# Nanobody design against cytochrome c from a Gemmatimonadota bacterium

Target cytochrome c (possibly one domain of the protein): MAPIQSVAQEQEEEVPPAIEYRQSVMSAIAANRALLNAVIDDEVPYRNHLLAHAVSLNRLAVLAADIFPAGSGGDASRAKDEIWEDVEEFKAGLTAFQDASSELLESVYTGDLTAIQDAVGSVGSTCGGCHRPFRKPAN

Starting nanobody, numbered sequentially rather than by an antibody scheme: EVQLVESGGGLVQPGGSLRLSCAASGGTFPIYDMGWFRQAPGKEREFVAAIHLVYGITAYADSVKGRFTISADNSKNTAYLQMNSLKPEDTAVYYCAKIDNVDNYDWGQGTLVTVSS

In silico complex, binder last:
Amino acid sequence: MAPIQSVAQEQEEEVPPAIEYRQSVMSAIAANRALLNAVIDDEVPYRNHLLAHAVSLNRLAVLAADIFPAGSGGDASRAKDEIWEDVEEFKAGLTAFQDASSELLESVYTGDLTAIQDAVGSVGSTCGGCHRPFRKPAN
Amino acid sequence: EVQLVESGGGLVQPGGSLRLSCAASGGTFPIYDMGWFRQAPGKEREFVAAIHLVYGITAYADSVKGRFTISADNSKNTAYLQMNSLKPEDTAVYYCAKIDNVDNYDWGQGTLVTVSS
């Protein structure tokens, strides 16, 4: 009795808009990091884009603090409940990411390519440091 | 192409304050990023501070954090550097820059800041 009607009902469920928005912000951050890595690894010749990418990442980091409202977890979300249970540790992870993005922008202003490469690595470390304790496995 | 005119340099005692200004004119608009660099005698030019004119994002060299404040007035295409708690090691020629990217700057002529007893 249930199988066919259950399949039809599941096709009507969609990701809540708040979760979809958060996923889009995280995708934009990931794409921005990929652009930075491609340029600093000399995979593409667009070194003149570094400042734009550093500014964009800085602005995206500002958004990251807003996109985890209470009640935005659940089965459709990759966010762990610990975000809303271990608030101070989660905030520390966000602050580390924001600080790393600011240090990256500073390094671009200085023009020191070694400092820029190190700062891009530091940004990557903050992503892992937040994702391991607060993000569900993709599977 | 762009002209950058610095002002506000001078002689000041340790612990004193100065305010530098840099007005940008000509060139291609809008200008998004401006900054200050400095060069002491016998040393290489070093970064001091920068500001994104649209978003107000600021960055500072570690040696000046907490003492220097960069700001801007977009309506005048002007950046300012408020320098407080000045030390003898802050003595340098201060250059304004339009920052287009990591290796692409337009420079002003510089203004001398001397911090001495």

All structures and changes in binding described here were computed, and none was measured.

## The nanobody's CDR loops

Step 1 swapped Tyr55 to Arg in CDR2, and the variant scored far below the starting design, which remained the parent. The tyrosine had rested against target Val55 and Arg59, both in helix. With arginine, the nanobody could not be placed reliably. Losing a ring and bringing a positive charge toward target Arg59 probably both hurt.

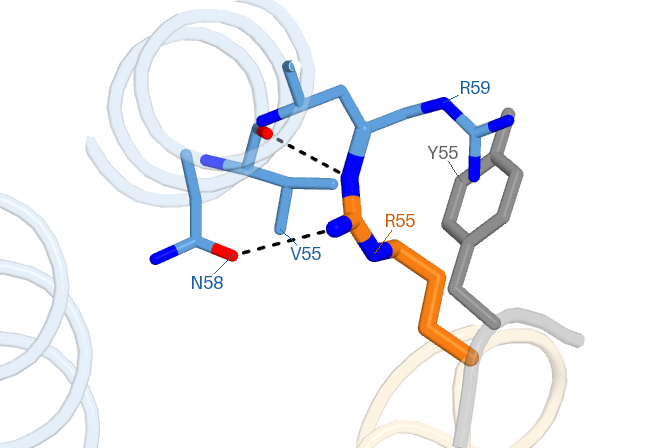
Binder Tyr55 to Arg beside target Val55, Asn58 and Arg59, with the old side chain gray, the new one orange and the target's residues blue. Each close-up shows one of several predicted models, with close polar atoms joined by dashes; some don't hold up in repeat predictions, and the text doesn't count them.

Step 2 combined Ile57 to Leu in CDR2 with Asp100 to Glu and Tyr105 to Arg in CDR3. The set was predicted to improve binding and became the parent. Leu57 kept isoleucine's contacts with target Asn58, Arg59 and Leu105 and added Val55. Arg105 hydrogen-bonded to the backbone of target Val108 as well as Tyr109, while Glu100, like the aspartate, only grazed target Leu51. Elsewhere, binder Asp103 gained a salt bridge to target Arg47, and binder Asn101 lost its bond to the target's Asn48 backbone. No single swap could be credited.

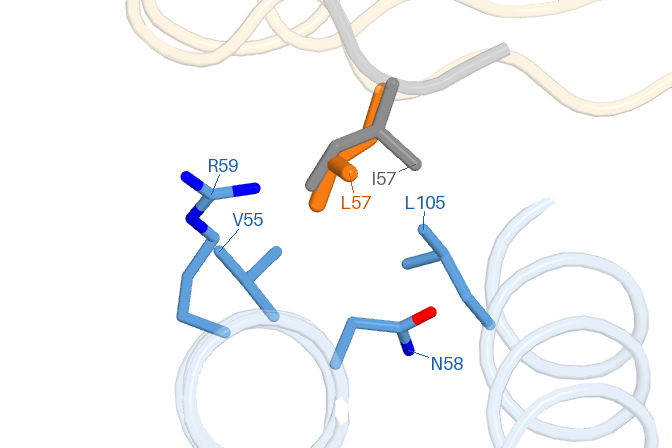
Binder Ile57 to Leu, with target Val55, Asn58, Arg59 and Leu105.

In step 3, Phe29 to Gly in CDR1 scored above the parent and was carried forward. Neither residue touched the target consistently, and the only contact change was that binder Leu57 left target Asn58. The contacts did not explain the gain, though an effect on loop shape was possible.

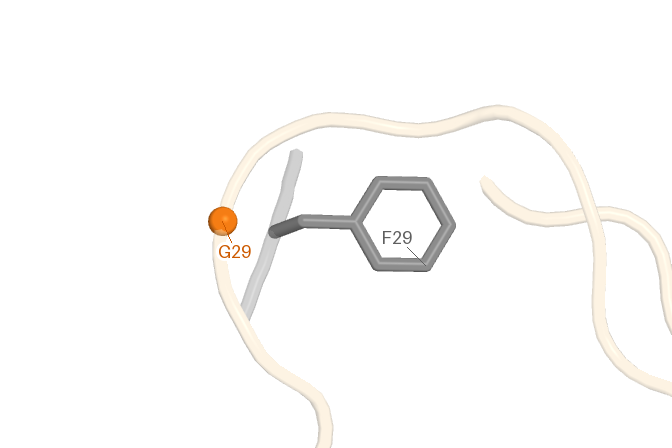
Binder Phe29 to Gly, with no target residue close enough to be drawn.

## CDR2 and the helices facing it

Step 4 paired Tyr55 to Glu with Ala59 to Tyr, which was predicted to impair binding severely, so the parent stayed. No dependable complex emerged. Binder Ala59 had sat against target Glu106 and Tyr109, where a large ring may not have fitted. Glutamate might have complemented target Arg59, but it gave up the aromatic surface against target Val55. Either swap could have been responsible.

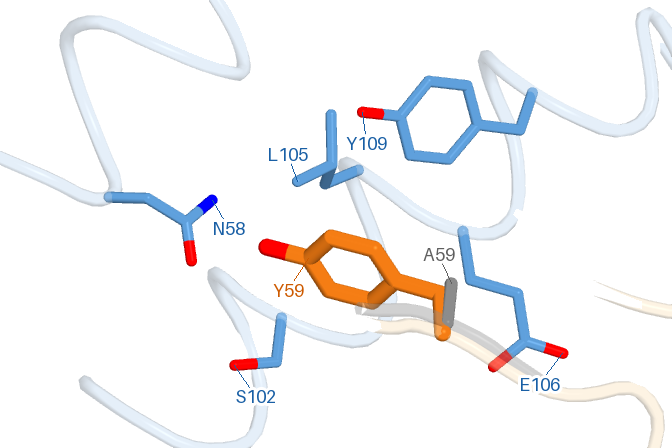
Binder Ala59 to Tyr laid onto the parent's pose, near target Leu105, Glu106 and Tyr109.

Ile51 to Phe, Tyr55 to Phe and Ala59 to Asp made up step 5, which scored far below the parent and was dropped. Phe51 lost isoleucine's faint touch on target Tyr109, and Phe55 held target Val55 but not Arg59. Asp59 hydrogen-bonded to target Tyr109, while binder Asp33 lost both its bond and its packing with that ring. Binder Phe47 shifted from target Thr110 to Glu106, and binder Phe37 and His52 picked up contacts. The interface seemed to have rearranged, with the new contacts failing to compensate for the old.

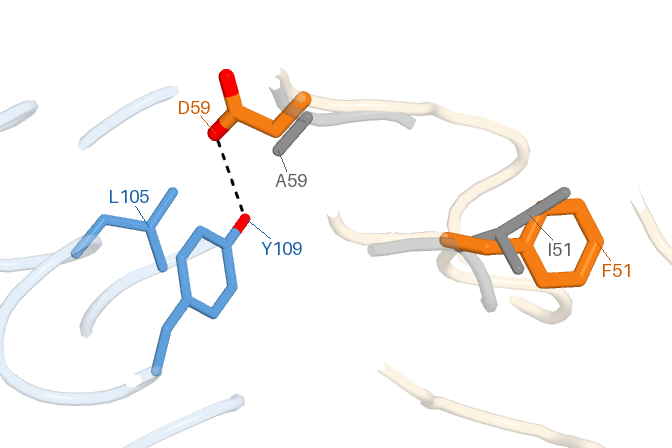
Binder Ala59 to Asp and Ile51 to Phe, with the old binder laid onto the new pose beside target Leu105 and Tyr109.

Step 6 swapped Tyr55 to Trp and, in CDR3, Val102 to Glu. The pair scored below the parent and was not kept. Trp55 retained target Arg59 but lost Val55, although binder Leu57 gained contact with target Asn58 and Arg59. Val102 had lain against target Arg47 and Gly111, whereas glutamate met Ile116. A charge beside that nonpolar side chain was plausibly costly, but its effect was not separated from the tryptophan's.

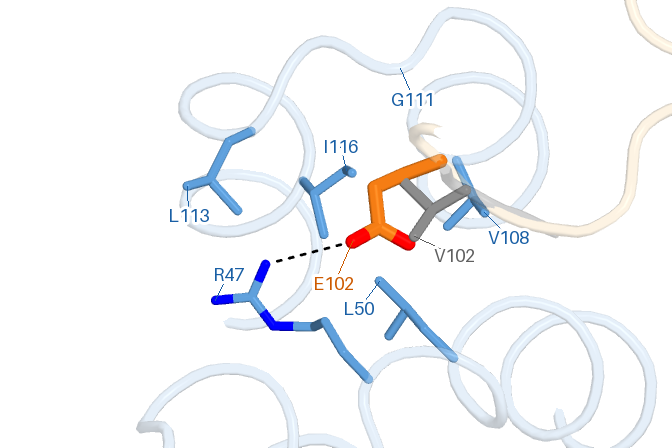
Binder Val102 to Glu among target Arg47, Leu50, Gly111, Leu113 and Ile116.

Tyr55 to Phe, tried alone in step 7, left predicted binding about unchanged, and the parent kept its tyrosine. Phenylalanine covered the same target residues, Val55 and Arg59, and binder Leu57 gained contact with target Val55 and Asn58. The hydroxyl therefore seemed dispensable, and the loss in step 5 more likely came from the other swaps or from the combination.

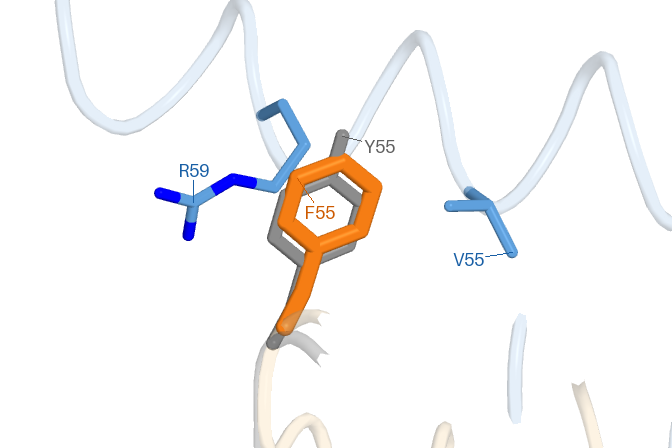
Binder Tyr55 to Phe against target Val55 and Arg59.

Step 8 brought together Tyr55 to Leu, Leu57 to Trp and CDR3's Arg105 to Glu. It was predicted to impair binding greatly and was discarded, having yielded no trustworthy placement. The swaps removed the ring over target Val55 and Arg59 and added bulk beside target Leu105. They also put an acid where arginine had bonded to the backbone of target Val108 and Tyr109. A carboxylate cannot donate hydrogen bonds to backbone carbonyls, so each swap was a plausible cause.

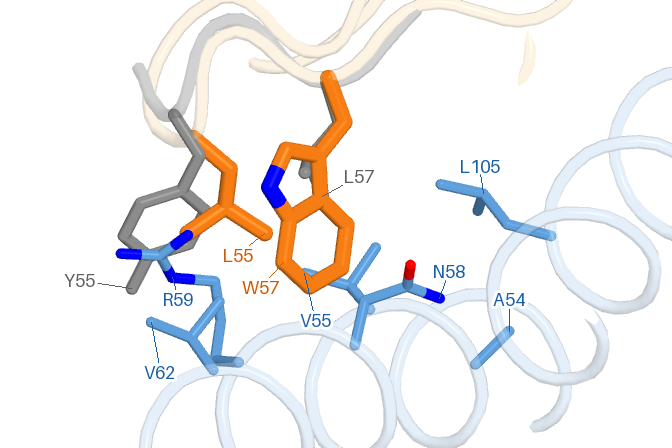
Binder Leu57 to Trp and Tyr55 to Leu laid onto the parent's pose, near target Val55, Asn58, Arg59 and Leu105.

## CDR3 near target Asn48, and CDR2 near target Arg59

With Asn101 to Leu and Arg105 to Leu, step 9 scored far below the parent, which was retained. The binding mode was too uncertain to give contacts. Asn101 had leaned on target Asn48, and Arg105 had bonded to the backbone of target Val108 and Tyr109. Leucine's side chain cannot hydrogen-bond, unlike those of the tyrosine and arginine that had served at binder position 105. That may have mattered, though Leu101 could also have contributed.

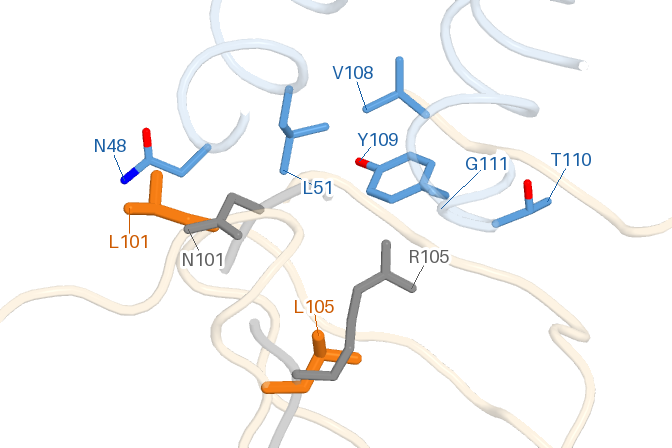
Binder Arg105 to Leu and Asn101 to Leu, with target Asn48, Leu51, Val108 and Tyr109.

Step 10 swapped Leu57 to Met and Asn101 to Gly. Together they were predicted to improve binding, giving a new parent. In this comparison leucine had held only target Leu105, while the longer, flexible methionine also reached Val55, Asn58 and Arg59. Gly101 merely brushed target Asn48 and Leu51, but the backbone of binder Val102, Asp103 and Asn104 now hydrogen-bonded to Asn48. Glycine may have let CDR3 settle around that residue, although the share due to each swap was unknown.

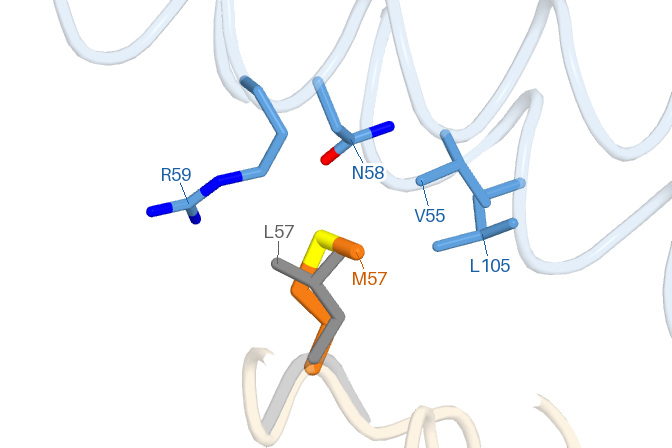
Binder Leu57 to Met, with target Val55, Asn58, Arg59 and Leu105.

Tyr55 to Ser, in step 11, scored below the parent and was set aside. Serine still touched target Arg59 but no longer reached Val55, and a salt bridge from binder Lys65 to target Glu106 did not make up the difference. Read alongside the phenylalanine result, this suggested that tyrosine's value lay in its ring.

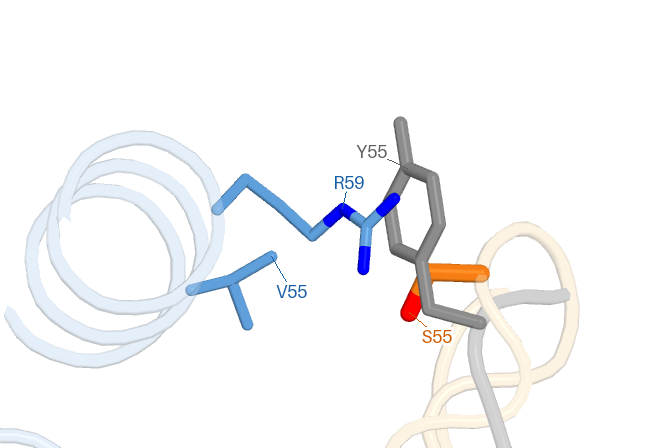
Binder Tyr55 to Ser beside target Val55 and Arg59.

## Around target Tyr109 and Arg47

Step 12 changed all the CDRs, with Asp33 to Ser, Ala50 to Thr and Asn104 to Leu. Binding was predicted to be much impaired, and the parent stood. The variant had no convincing docked structure. Asp33 had touched target Leu51 and both contacted and hydrogen-bonded to Tyr109, with binder Ala50 against the same ring. Shortening one and enlarging the other may have spoiled that fit. Asn104 had bonded to target Asn48 through its backbone, so the role of its side chain was less clear.

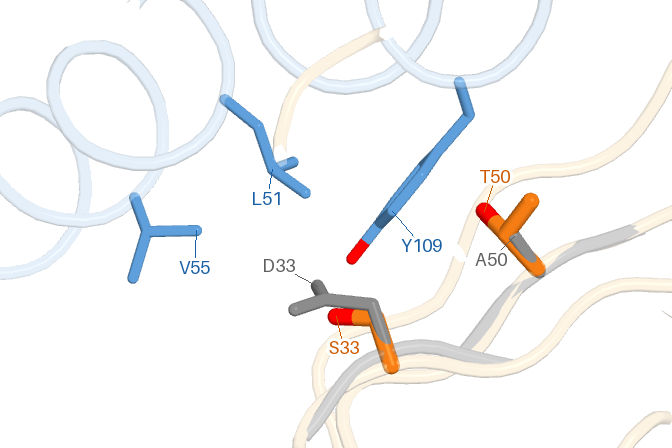
Binder Asp33 to Ser and Ala50 to Thr laid onto the parent's pose, with target Leu51, Val55 and Tyr109.

Step 13, Tyr55 to Val with Asp103 to Glu, scored far below the parent and was rejected. The new binder valine lost target Val55 and scarcely reached Arg59. Glu103 kept the salt bridge to target Arg47, but the backbone bonds from binder residues 102 to 104 to target Asn48 all disappeared. Binder Val102 also moved from target Arg47 toward Ile116. Both loops had lost contacts, so the cost could not be assigned to one swap.

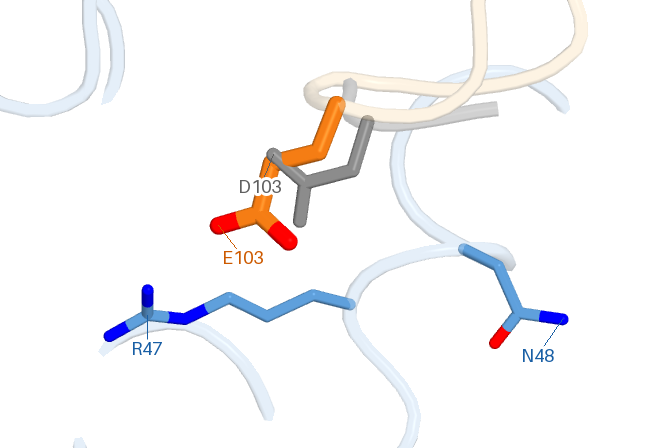
Binder Asp103 to Glu, with target Arg47 and Asn48.

For step 14, Ala50 to Ile was joined by Glu100 to Met. The pair was predicted to impair binding heavily, leaving the parent in place, and the complex could not be modelled with confidence. Glu100 had only skimmed target Asn48 and Leu51, whereas Ala50 had sat directly against Tyr109. Crowding by a branched side chain at binder position 50 would fit both this step and step 12, though neither isolated it.

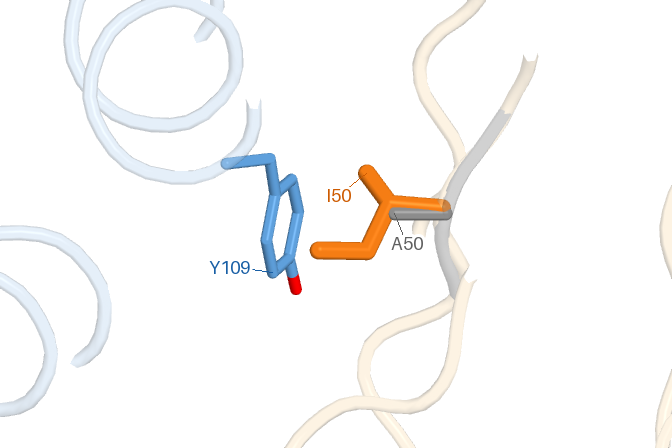
Binder Ala50 to Ile laid onto the parent's pose beside target Tyr109.

## Side chains of CDR2 and CDR3

In step 15, Met57 to Trp scored below the parent, so methionine stayed. Tryptophan touched the same target residues, Val55, Asn58, Arg59 and Leu105, and the contacts alone did not account for the drop. A rigid, bulky ring may have fitted this site less well than an aliphatic chain.

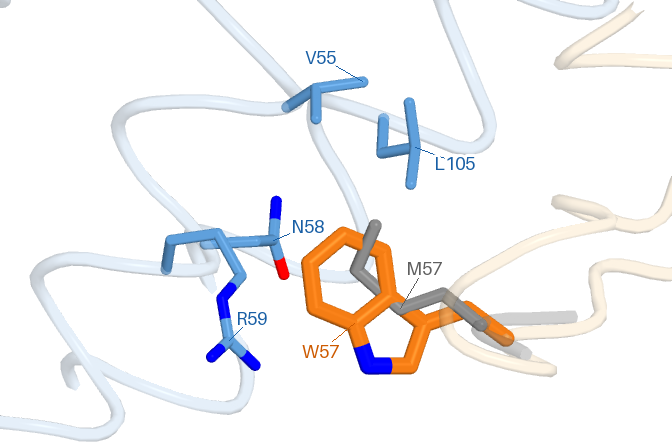
Binder Met57 to Trp among target Val55, Asn58, Arg59 and Leu105.

Gly101 to Lys and Asp103 to Glu, in step 16, were predicted to impair binding sharply and were not adopted. Lysine pressed on target Asn48, which glycine had only brushed. Glu103 lay against target Arg47, keeping the salt bridge and its own backbone bond to Asn48, but binder Asn104 lost its bond there. These modest changes hardly explained so large a fall. A side chain at position 101 or a longer acid at 103 may have strained the loop.

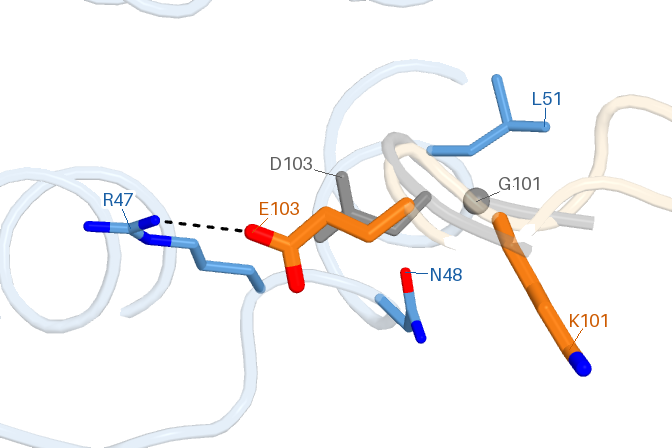
Binder Asp103 to Glu and Gly101 to Lys, with target Arg47, Asn48 and Leu51.

Step 17 swapped Ile99 to Leu in CDR3 and scored below the parent, which kept isoleucine. Both residues rested on target Tyr109, but with leucine the backbone of binder residues 102 to 104 no longer bonded to target Asn48. Isoleucine's branch next to the backbone may have helped hold the loop in position.

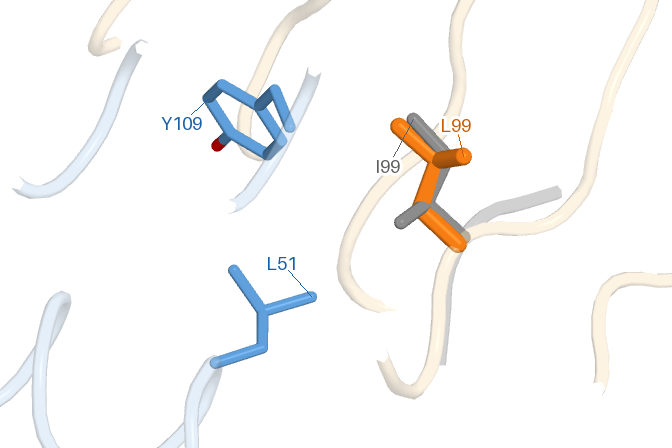
Binder Ile99 to Leu, with target Leu51 and Tyr109.

## The complex as a whole

The best design was the parent from step 10, which scored far above the start and had a confidently predicted interface. Relative to the start, it carried Phe29 to Gly, Ile57 to Met, Asp100 to Glu, Asn101 to Gly and Tyr105 to Arg.

Final nanobody: EVQLVESGGGLVQPGGSLRLSCAASGGTGPIYDMGWFRQAPGKEREFVAAIHLVYGMTAYADSVKGRFTISADNSKNTAYLQMNSLKPEDTAVYYCAKIEGVDNRDWGQGTLVTVSS

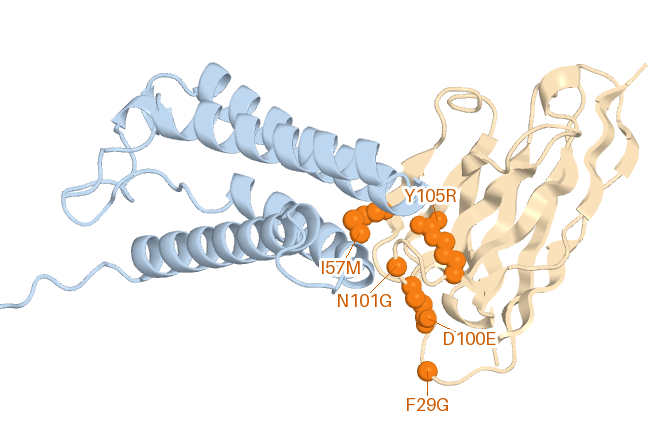
The final complex, with the target pale blue, the binder pale orange and the side chains that differ from the start as orange spheres.

## What this target wants from a binder

The predictions favored a close fit around target Tyr109, supplied by binder Asp33, Phe47, Ala50, Ala59 and Ile99. Positions 50 and 59 appeared to need small side chains, though these were only changed alongside others, and isoleucine was preferred to leucine at 99. The nearby target backbone at Val108 and Tyr109 suited a hydrogen-bond donor such as binder Arg105.

Over target Val55 and Arg59, the predictions favored Tyr or Phe at binder position 55, with a flexible nonpolar chain such as Met57 reaching on to target Leu105. At target Arg47 and Asn48, they favored a CDR3 with Gly101, nonpolar Val102 and the short acid Asp103, its backbone bonded to Asn48. Away from the interface, glycine was preferred to phenylalanine at binder position 29.

The clearest choices to avoid were Arg or Ser at binder position 55, Trp at 57 and Leu at 99. Less certainly, the predictions disfavored crowding target Tyr109, lengthening binder Asp103, or putting Glu or Leu in place of binder Arg105.